# Edits to an antibody Fv modelled against excisionase

The target is excisionase.

Target sequence: MQKYDSKSRRLSIGEASQRLGVHPDTLRRWETAGRISSTRTLGNQRRYEEIDIDALADGYSPDKGSDQ

Starting Fv, numbered sequentially along each chain: VH: QVQLVESGGGVVRPGRSLRLSCAASGTDFRYFNMNWVRQAPGKGLEWVAYIVGAVEKKYYRDSVKGRFTISRDDSKNTLYLQMNSLRTEDTAVYYCARLQSKVISPGTLLQALDVWGLGTTVTVSS VL: DIVMTQSPLSLSVTPGEPASISCRSSQSLVDDFGNNELDWYLQKPGHSPQLLIYLASNRESGVPDRFSGSGSGTEYTLKISRVEAEDVGVYYCMQNLKNPRTFGQGTKLEIK

All structures and outcomes here are computed predictions, and no binding has been measured.

## 1. VH Ser101→Phe

The starting design is the first reference. Its VH Ser101, in CDR-H3, grazes target Ala55 and Leu56 and is changed to Phe. Predicted affinity worsens. The variant has no reliable pose, so crowding of the target helix by the ring is only a possibility.

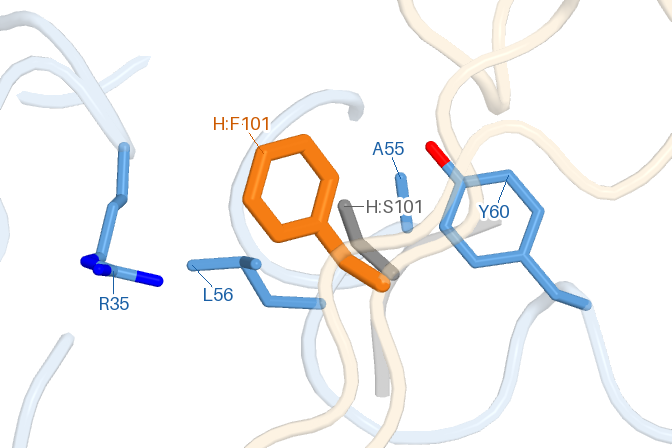
VH Ser101→Phe overlaid on the reference pose near target Arg35, Ala55, Leu56 and Tyr60, with the old side chain gray, the new one orange and target residues blue. Only one of the repeated predictions is pictured each time, with dashes for its possible hydrogen bonds; the text follows the consensus of the predictions, so the two can differ.

## 2. VL Phe33→Asp

VL Phe33 in CDR-L1 rests against target Thr26 and Arg29. In predicted binding, Asp here makes the variant far superior to the reference. It forms a salt bridge with Arg29, suggesting that charge pairing suits this site better than aromatic packing. VH Asn33 and Tyr50 also gain hydrogen bonds to the target backbone. This variant becomes the reference.

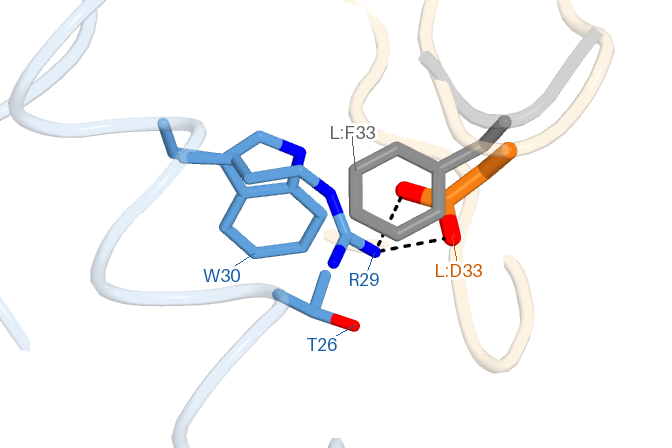
VL Phe33→Asp with target Thr26, Arg29 and Trp30.

## 3. VL Asp32→Ser

The neighbouring VL Asp32 lies against target Arg29 and also forms a salt bridge with it. With Ser, the modelled binder is looser than the reference. A hydrogen bond to Arg29 forms, but a neutral hydroxyl probably cannot replace the charge.

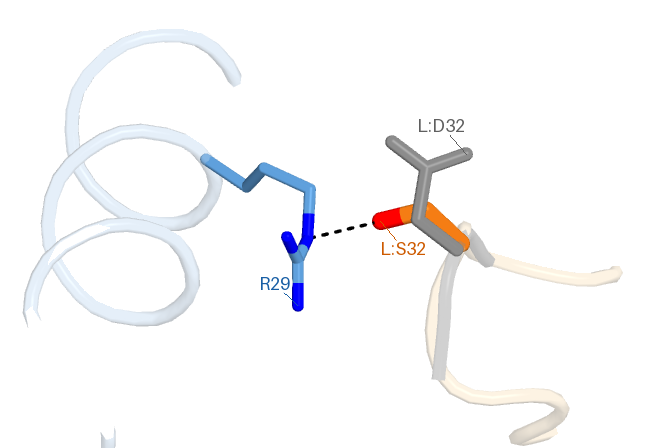
VL Asp32→Ser with target Arg29.

## 4. VH Tyr31→Trp

VH Tyr31 in CDR-H1 sits on the target helix at Ile51 and Ala55. Versus the reference, the Trp variant is predicted to bind far more weakly. Its placement is uncertain; the larger indole may not fit against the helix.

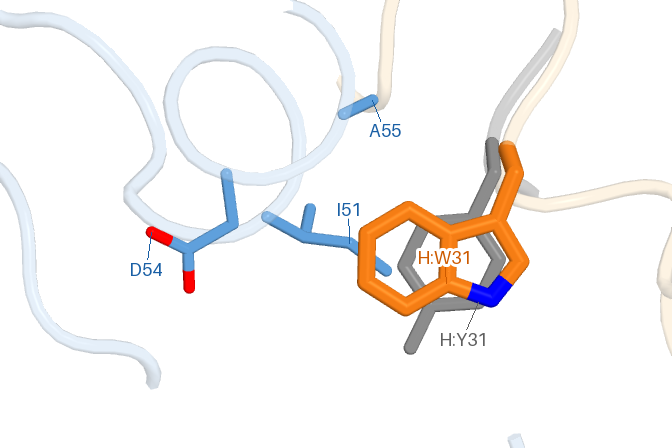
VH Tyr31→Trp with target Ile51, Asp54 and Ala55.

## 5. VH Gln111→Val, VL Glu37→Tyr, VL Leu97→Val

All three original residues hold target Arg35: VH Gln111 by hydrogen bonding and packing, VL Glu37 by a salt bridge, and VL Leu97 through its backbone. Computed affinity falls sharply. No dependable pose emerges. Removing two polar partners of Arg35 is a plausible cause, though no edit is isolated.

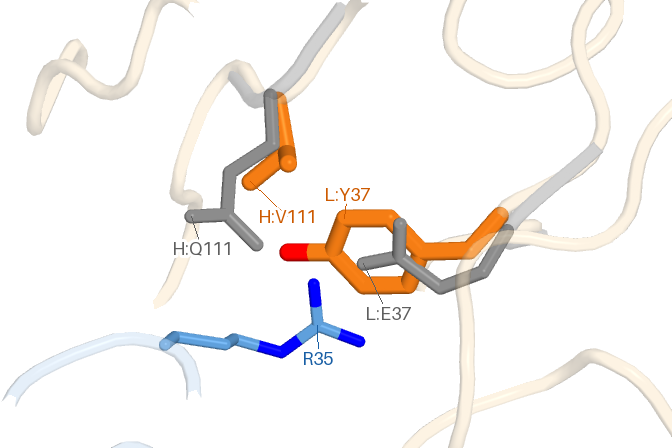
VH Gln111→Val and VL Glu37→Tyr overlaid on the reference pose, with target Arg35.

## 6. VL Arg101→Glu

VL Arg101 in CDR-L3 lies close to the like charge of target Arg35. In modelled binding, reversing its charge leaves the variant far inferior to the reference. The complex cannot be placed reliably, and simple charge pairing would suggest the opposite outcome. Arg101 may instead support the surrounding binder loops.

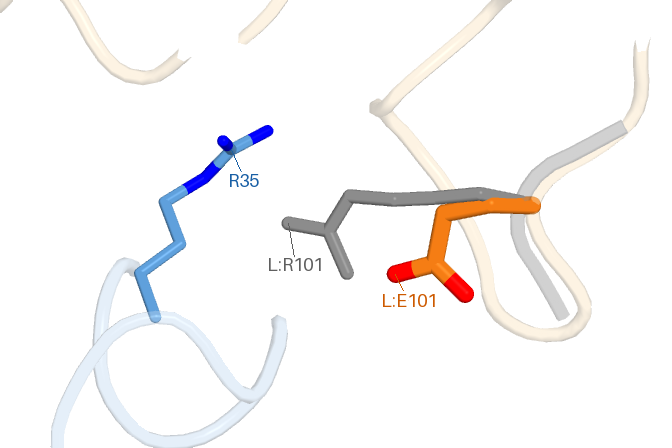
VL Arg101→Glu overlaid on the reference pose, with target Arg35.

## 7. VH Val52→Leu, Ile104→Tyr, Pro106→Arg

VH Val52 in CDR-H2 contacts target Ile36. In CDR-H3, Ile104 has no steady partner and Pro106 skims target Gly21 and Val22. The resulting binder is predicted to be looser than the reference. Leu52 spans target Arg35 to Ser37, Arg106 hydrogen-bonds to the Gly21 backbone, and Tyr104 stays unengaged. VH Asn33 and Tyr50 lose their bonds to the target backbone, which may outweigh these gains.

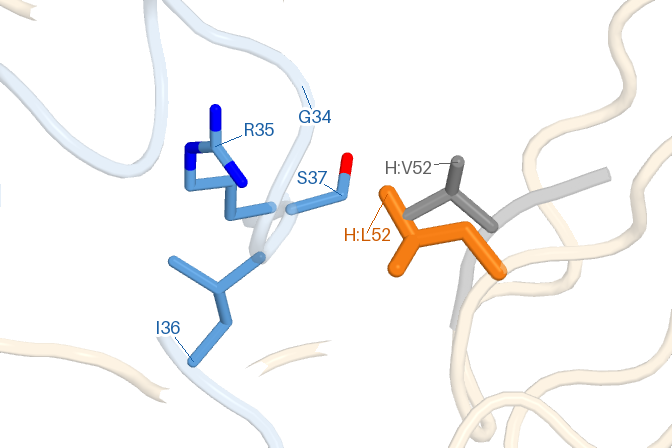
VH Val52→Leu with target Gly34, Arg35, Ile36 and Ser37.

## 8. VH Gly107→Thr

VH Gly107 in CDR-H3 lightly contacts target Val22, Thr26 and Trp30. Against the reference, the Thr variant is expected to be the stronger binder. Thr only brushes Trp30, so contacts do not explain the gain; it may stiffen the loop. This variant becomes the reference.

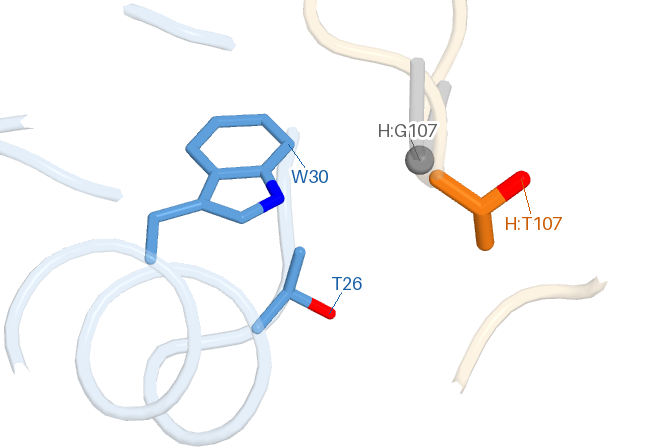
VH Gly107→Thr with target Thr26 and Trp30.

## 9. VH Ala54→Val

VH Ala54 in CDR-H2 touches target Glu49, and its backbone hydrogen-bonds to target Asp52. With Val, predicted affinity is about maintained. Val keeps both contacts and adds target Ile51, a gain perhaps offset by the lost bond between the VH Val52 backbone and target Ser37. The edit is not retained.

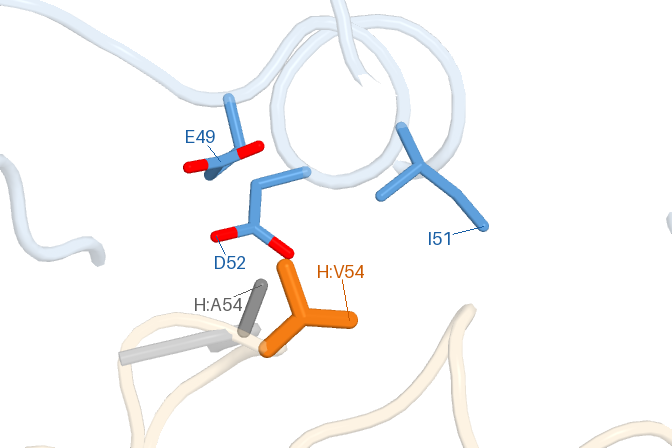
VH Ala54→Val with target Glu49, Ile51 and Asp52.

## 10. VH Phe32→Trp, VH Gln100→Arg, VL Asp33→Phe

VH Phe32 contacts target Pro62, VH Gln100 has no steady partner, and VL Asp33 pairs with target Arg29. For predicted binding, the combination is superior to the reference. VH Trp32, Arg100 and Arg98 gather against target Tyr60, which also hydrogen-bonds to the VH Asn33 backbone, while contacts with target Asp63 disappear. VL Phe33 trades the salt bridge for its original packing. The Tyr60 cluster plausibly compensates, but no single edit can be credited. All three carry forward into the new reference.

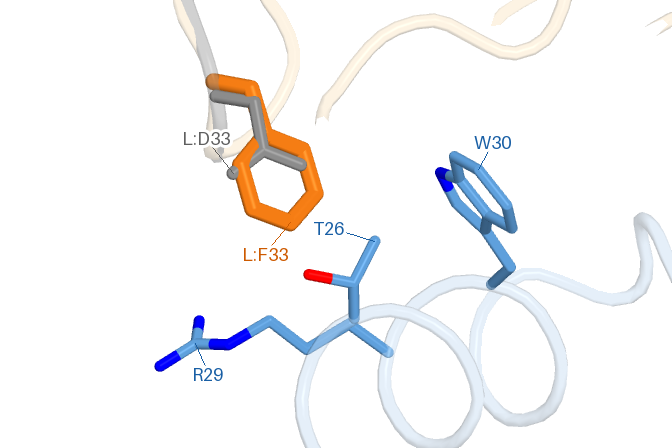
VL Asp33→Phe with target Thr26, Arg29 and Trp30.

## 11. VH Ala54→Leu

VH Ala54 now engages target Asp52 through a backbone hydrogen bond. Versus the reference, the Leu variant is a far weaker binder in the model. Leu lies against Asp52 without that bond, and the VH Arg98 contact with target Tyr60 and VL Leu97 bond to target Arg35 are lost. Since Val was tolerated earlier, Leu may exceed the available space.

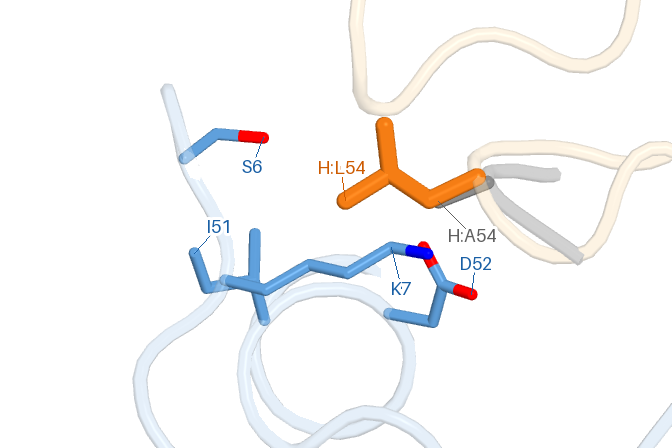
VH Ala54→Leu with target Ser6, Lys7, Ile51 and Asp52.

## 12. VH Tyr31→Met, VH Val55→Asn, VL Phe33→Val

VH Tyr31 covers target Ile51, Ala55 and Tyr60, VH Val55 engages target Ser37 and Asp52, and VL Phe33 meets target Thr26 and Arg29. Predicted affinity drops steeply. The pose shifts, with Met31 against Asp52, Asn55 disengaged and Val33 scarcely reaching Arg29. Lost packing at several sites probably contributes.

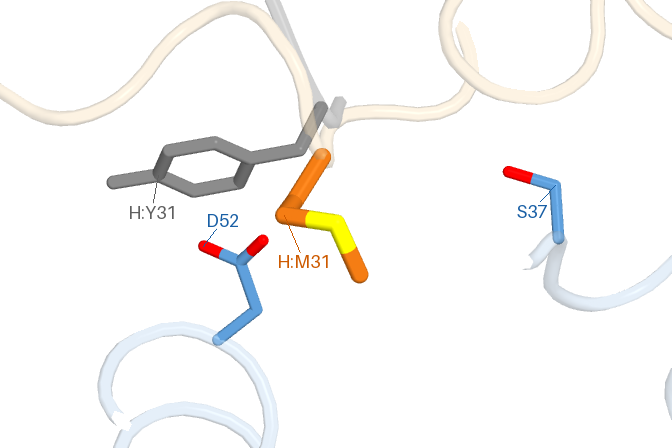
VH Tyr31→Met with target Ser37 and Asp52, the old binder overlaid on the new pose.

## 13. VH Arg30→Glu, Trp32→Phe, Gln111→Val

VH Arg30 contacts target Tyr4, VH Trp32 contacts target Tyr60, and VH Gln111 hydrogen-bonds to both backbone and side chain of target Arg35. In computed binding, these edits make the variant far inferior to the reference. In an altered pose, Glu30 meets target Ile51, Phe32 has no steady contact and Val111 only grazes Arg35. The Val side chain cannot hydrogen-bond, which may matter alongside the losses at Tyr60.

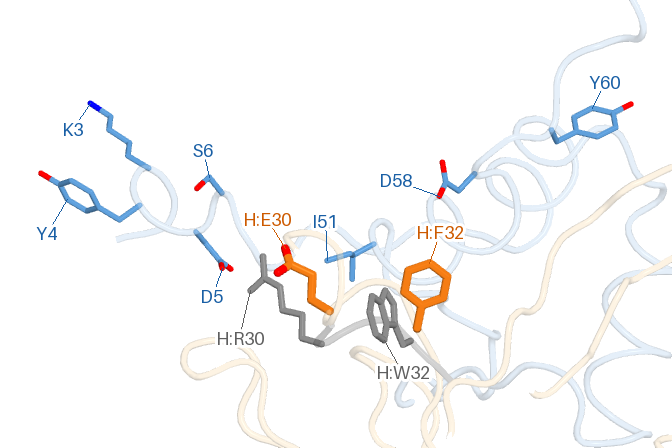
VH Arg30→Glu and Trp32→Phe with target residues including Tyr4, Ile51 and Tyr60.

## 14. VL Asp32→Gly

VL Asp32 now supplies the only salt bridge to target Arg29. With Gly, the predicted binder is much looser than the reference. Gly hardly reaches Arg29, and VH contacts with target Tyr4 and Tyr60 are also lost. As with Ser, the missing carboxylate is the likely cause.

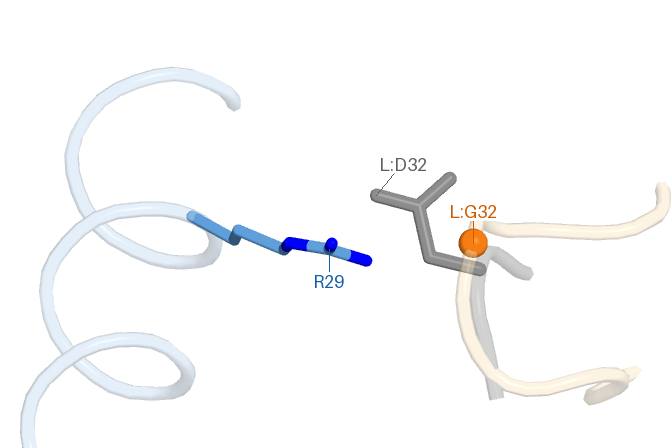
VL Asp32→Gly with target Arg29.

## 15. VH Tyr31→Arg, Trp32→Phe, Asn33→Tyr

These CDR-H1 residues all engage target Tyr60, and Tyr31 also covers target Ile51 and Ala55. Compared with the reference, the variant is expected to bind about equally well. Arg31 keeps the Ala55 contact and forms a salt bridge with target Asp58, Phe32 disengages, and Tyr33 makes only glancing contacts. The bridge may balance reduced contact with Tyr60. The reference stays.

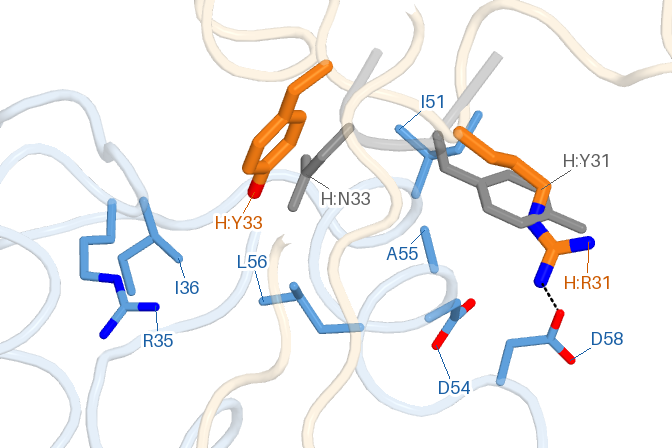
VH Tyr31→Arg and Asn33→Tyr with target residues including Arg35, Ala55 and Asp58.

## 16. VH Thr107→Met

VH Thr107 brushes target Trp30. With Met, modelled affinity worsens. The Trp30 contact remains marginal, and VH Arg30 leaves target Tyr4. Local contacts explain little, although compact, branched Thr may shape the loop better than either Gly or Met.

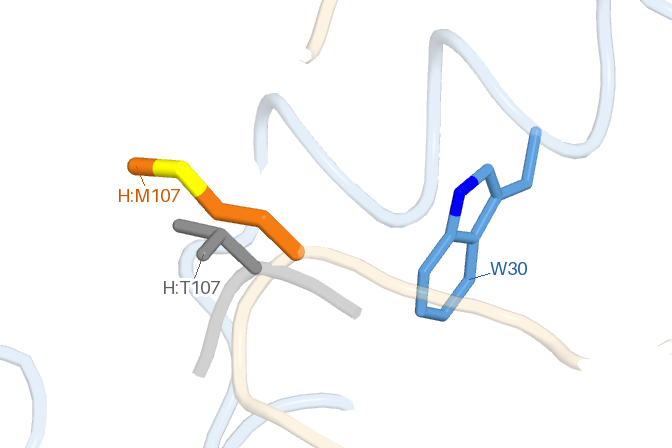
VH Thr107→Met with target Trp30.

## 17. VH Leu99→Ile, VH Ser105→Gly, VL Phe33→Ile

VH Leu99 and Ser105 skim target Tyr60 and Val22 respectively, while VL Phe33 rests on target Thr26 and Arg29. In predicted binding, the variant is inferior to the reference. Ile33 and Gly105 keep their contacts, but Ile99 disengages, the pose moves, and VH Trp32 and Asn33 lose interactions with Tyr60. That disruption may explain the decline.

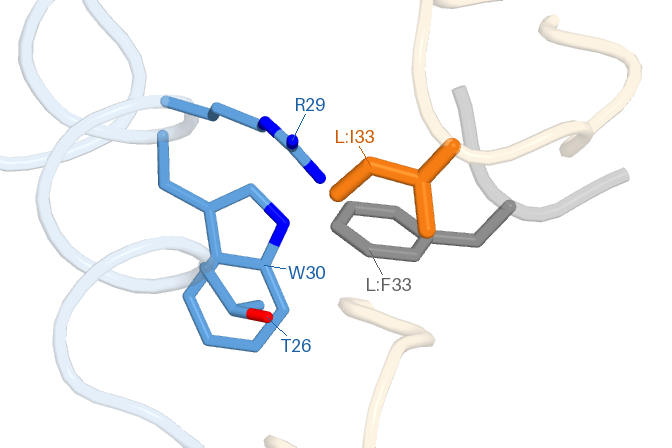
VL Phe33→Ile with target Thr26, Arg29 and Trp30.

## 18. VH Arg30→Ile, VL Phe33→Asn, VL Asn99→Gln

VH Arg30 lies on target Tyr4 and VL Phe33 on target Thr26 and Arg29, while VL Asn99 grazes target Gly34. The resulting binder is computed to be looser than the reference. Ile30 moves to target Ile51, and VL Asn33 and Gln99 touch the target only lightly. Asn offers neither the ring of Phe nor the charge of Asp, which may contribute.

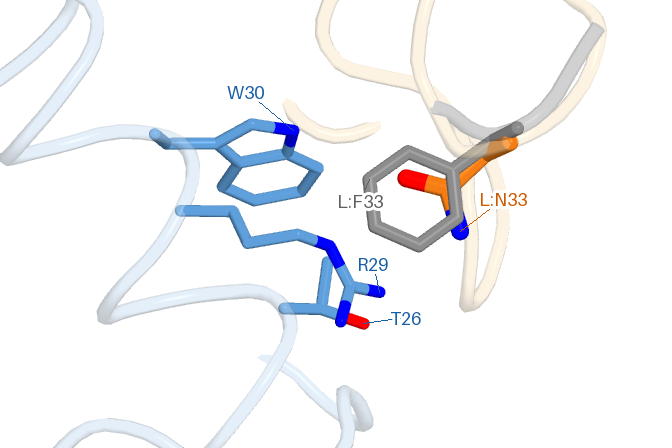
VL Phe33→Asn with target Thr26, Arg29 and Trp30.

## Final design and target preferences

Variant 10 is the best overall, differing from the start by VH Phe32→Trp, Gln100→Arg and Gly107→Thr. It is predicted to bind far better than the start, with moderate confidence in its interface.

Final sequence: VH: QVQLVESGGGVVRPGRSLRLSCAASGTDFRYWNMNWVRQAPGKGLEWVAYIVGAVEKKYYRDSVKGRFTISRDDSKNTLYLQMNSLRTEDTAVYYCARLRSKVISPTTLLQALDVWGLGTTVTVSS VL: DIVMTQSPLSLSVTPGEPASISCRSSQSLVDDFGNNELDWYLQKPGHSPQLLIYLASNRESGVPDRFSGSGSGTEYTLKISRVEAEDVGVYYCMQNLKNPRTFGQGTKLEIK

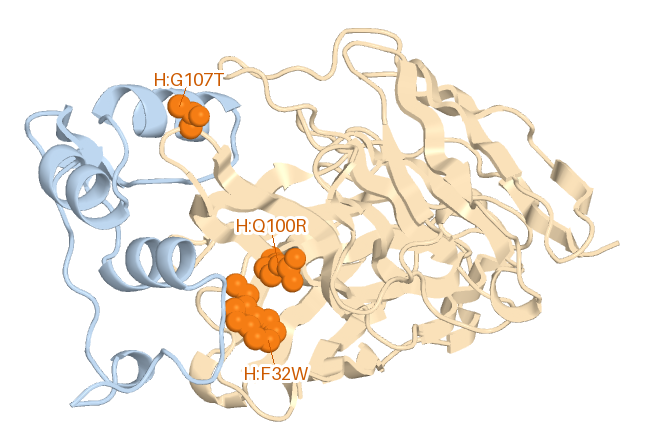
The final complex, with the target pale blue, the binder pale orange and side chains that differ from the start as orange spheres.

The predictions favor polar partners for two target arginines. Arg35 is held by VH Gln111, VL Glu37 and the CDR-L3 backbone, with VL Arg101 best retained despite its charge. Arg29 calls for Asp at VL position 32. At VL position 33, Asp outperforms Phe as a single edit, although the final design carries Phe and Asp is untested in that setting.

Elsewhere they favor broad packing: VH Tyr31, Trp32, Arg98 and Arg100 around target Tyr60, and hydrophobic VH Val103 and Leu109 against target Trp30. A CDR-H1 combination pairing VH Arg31 with target Asp58 fares comparably. Thr is preferred at VH position 107, and a small side chain at VH position 54.

They disfavor added bulk in the form of VH Trp31, Leu54, Phe101 or Met107, loss of the VL Asp32 charge, and combinations that strip polar partners from target Arg35.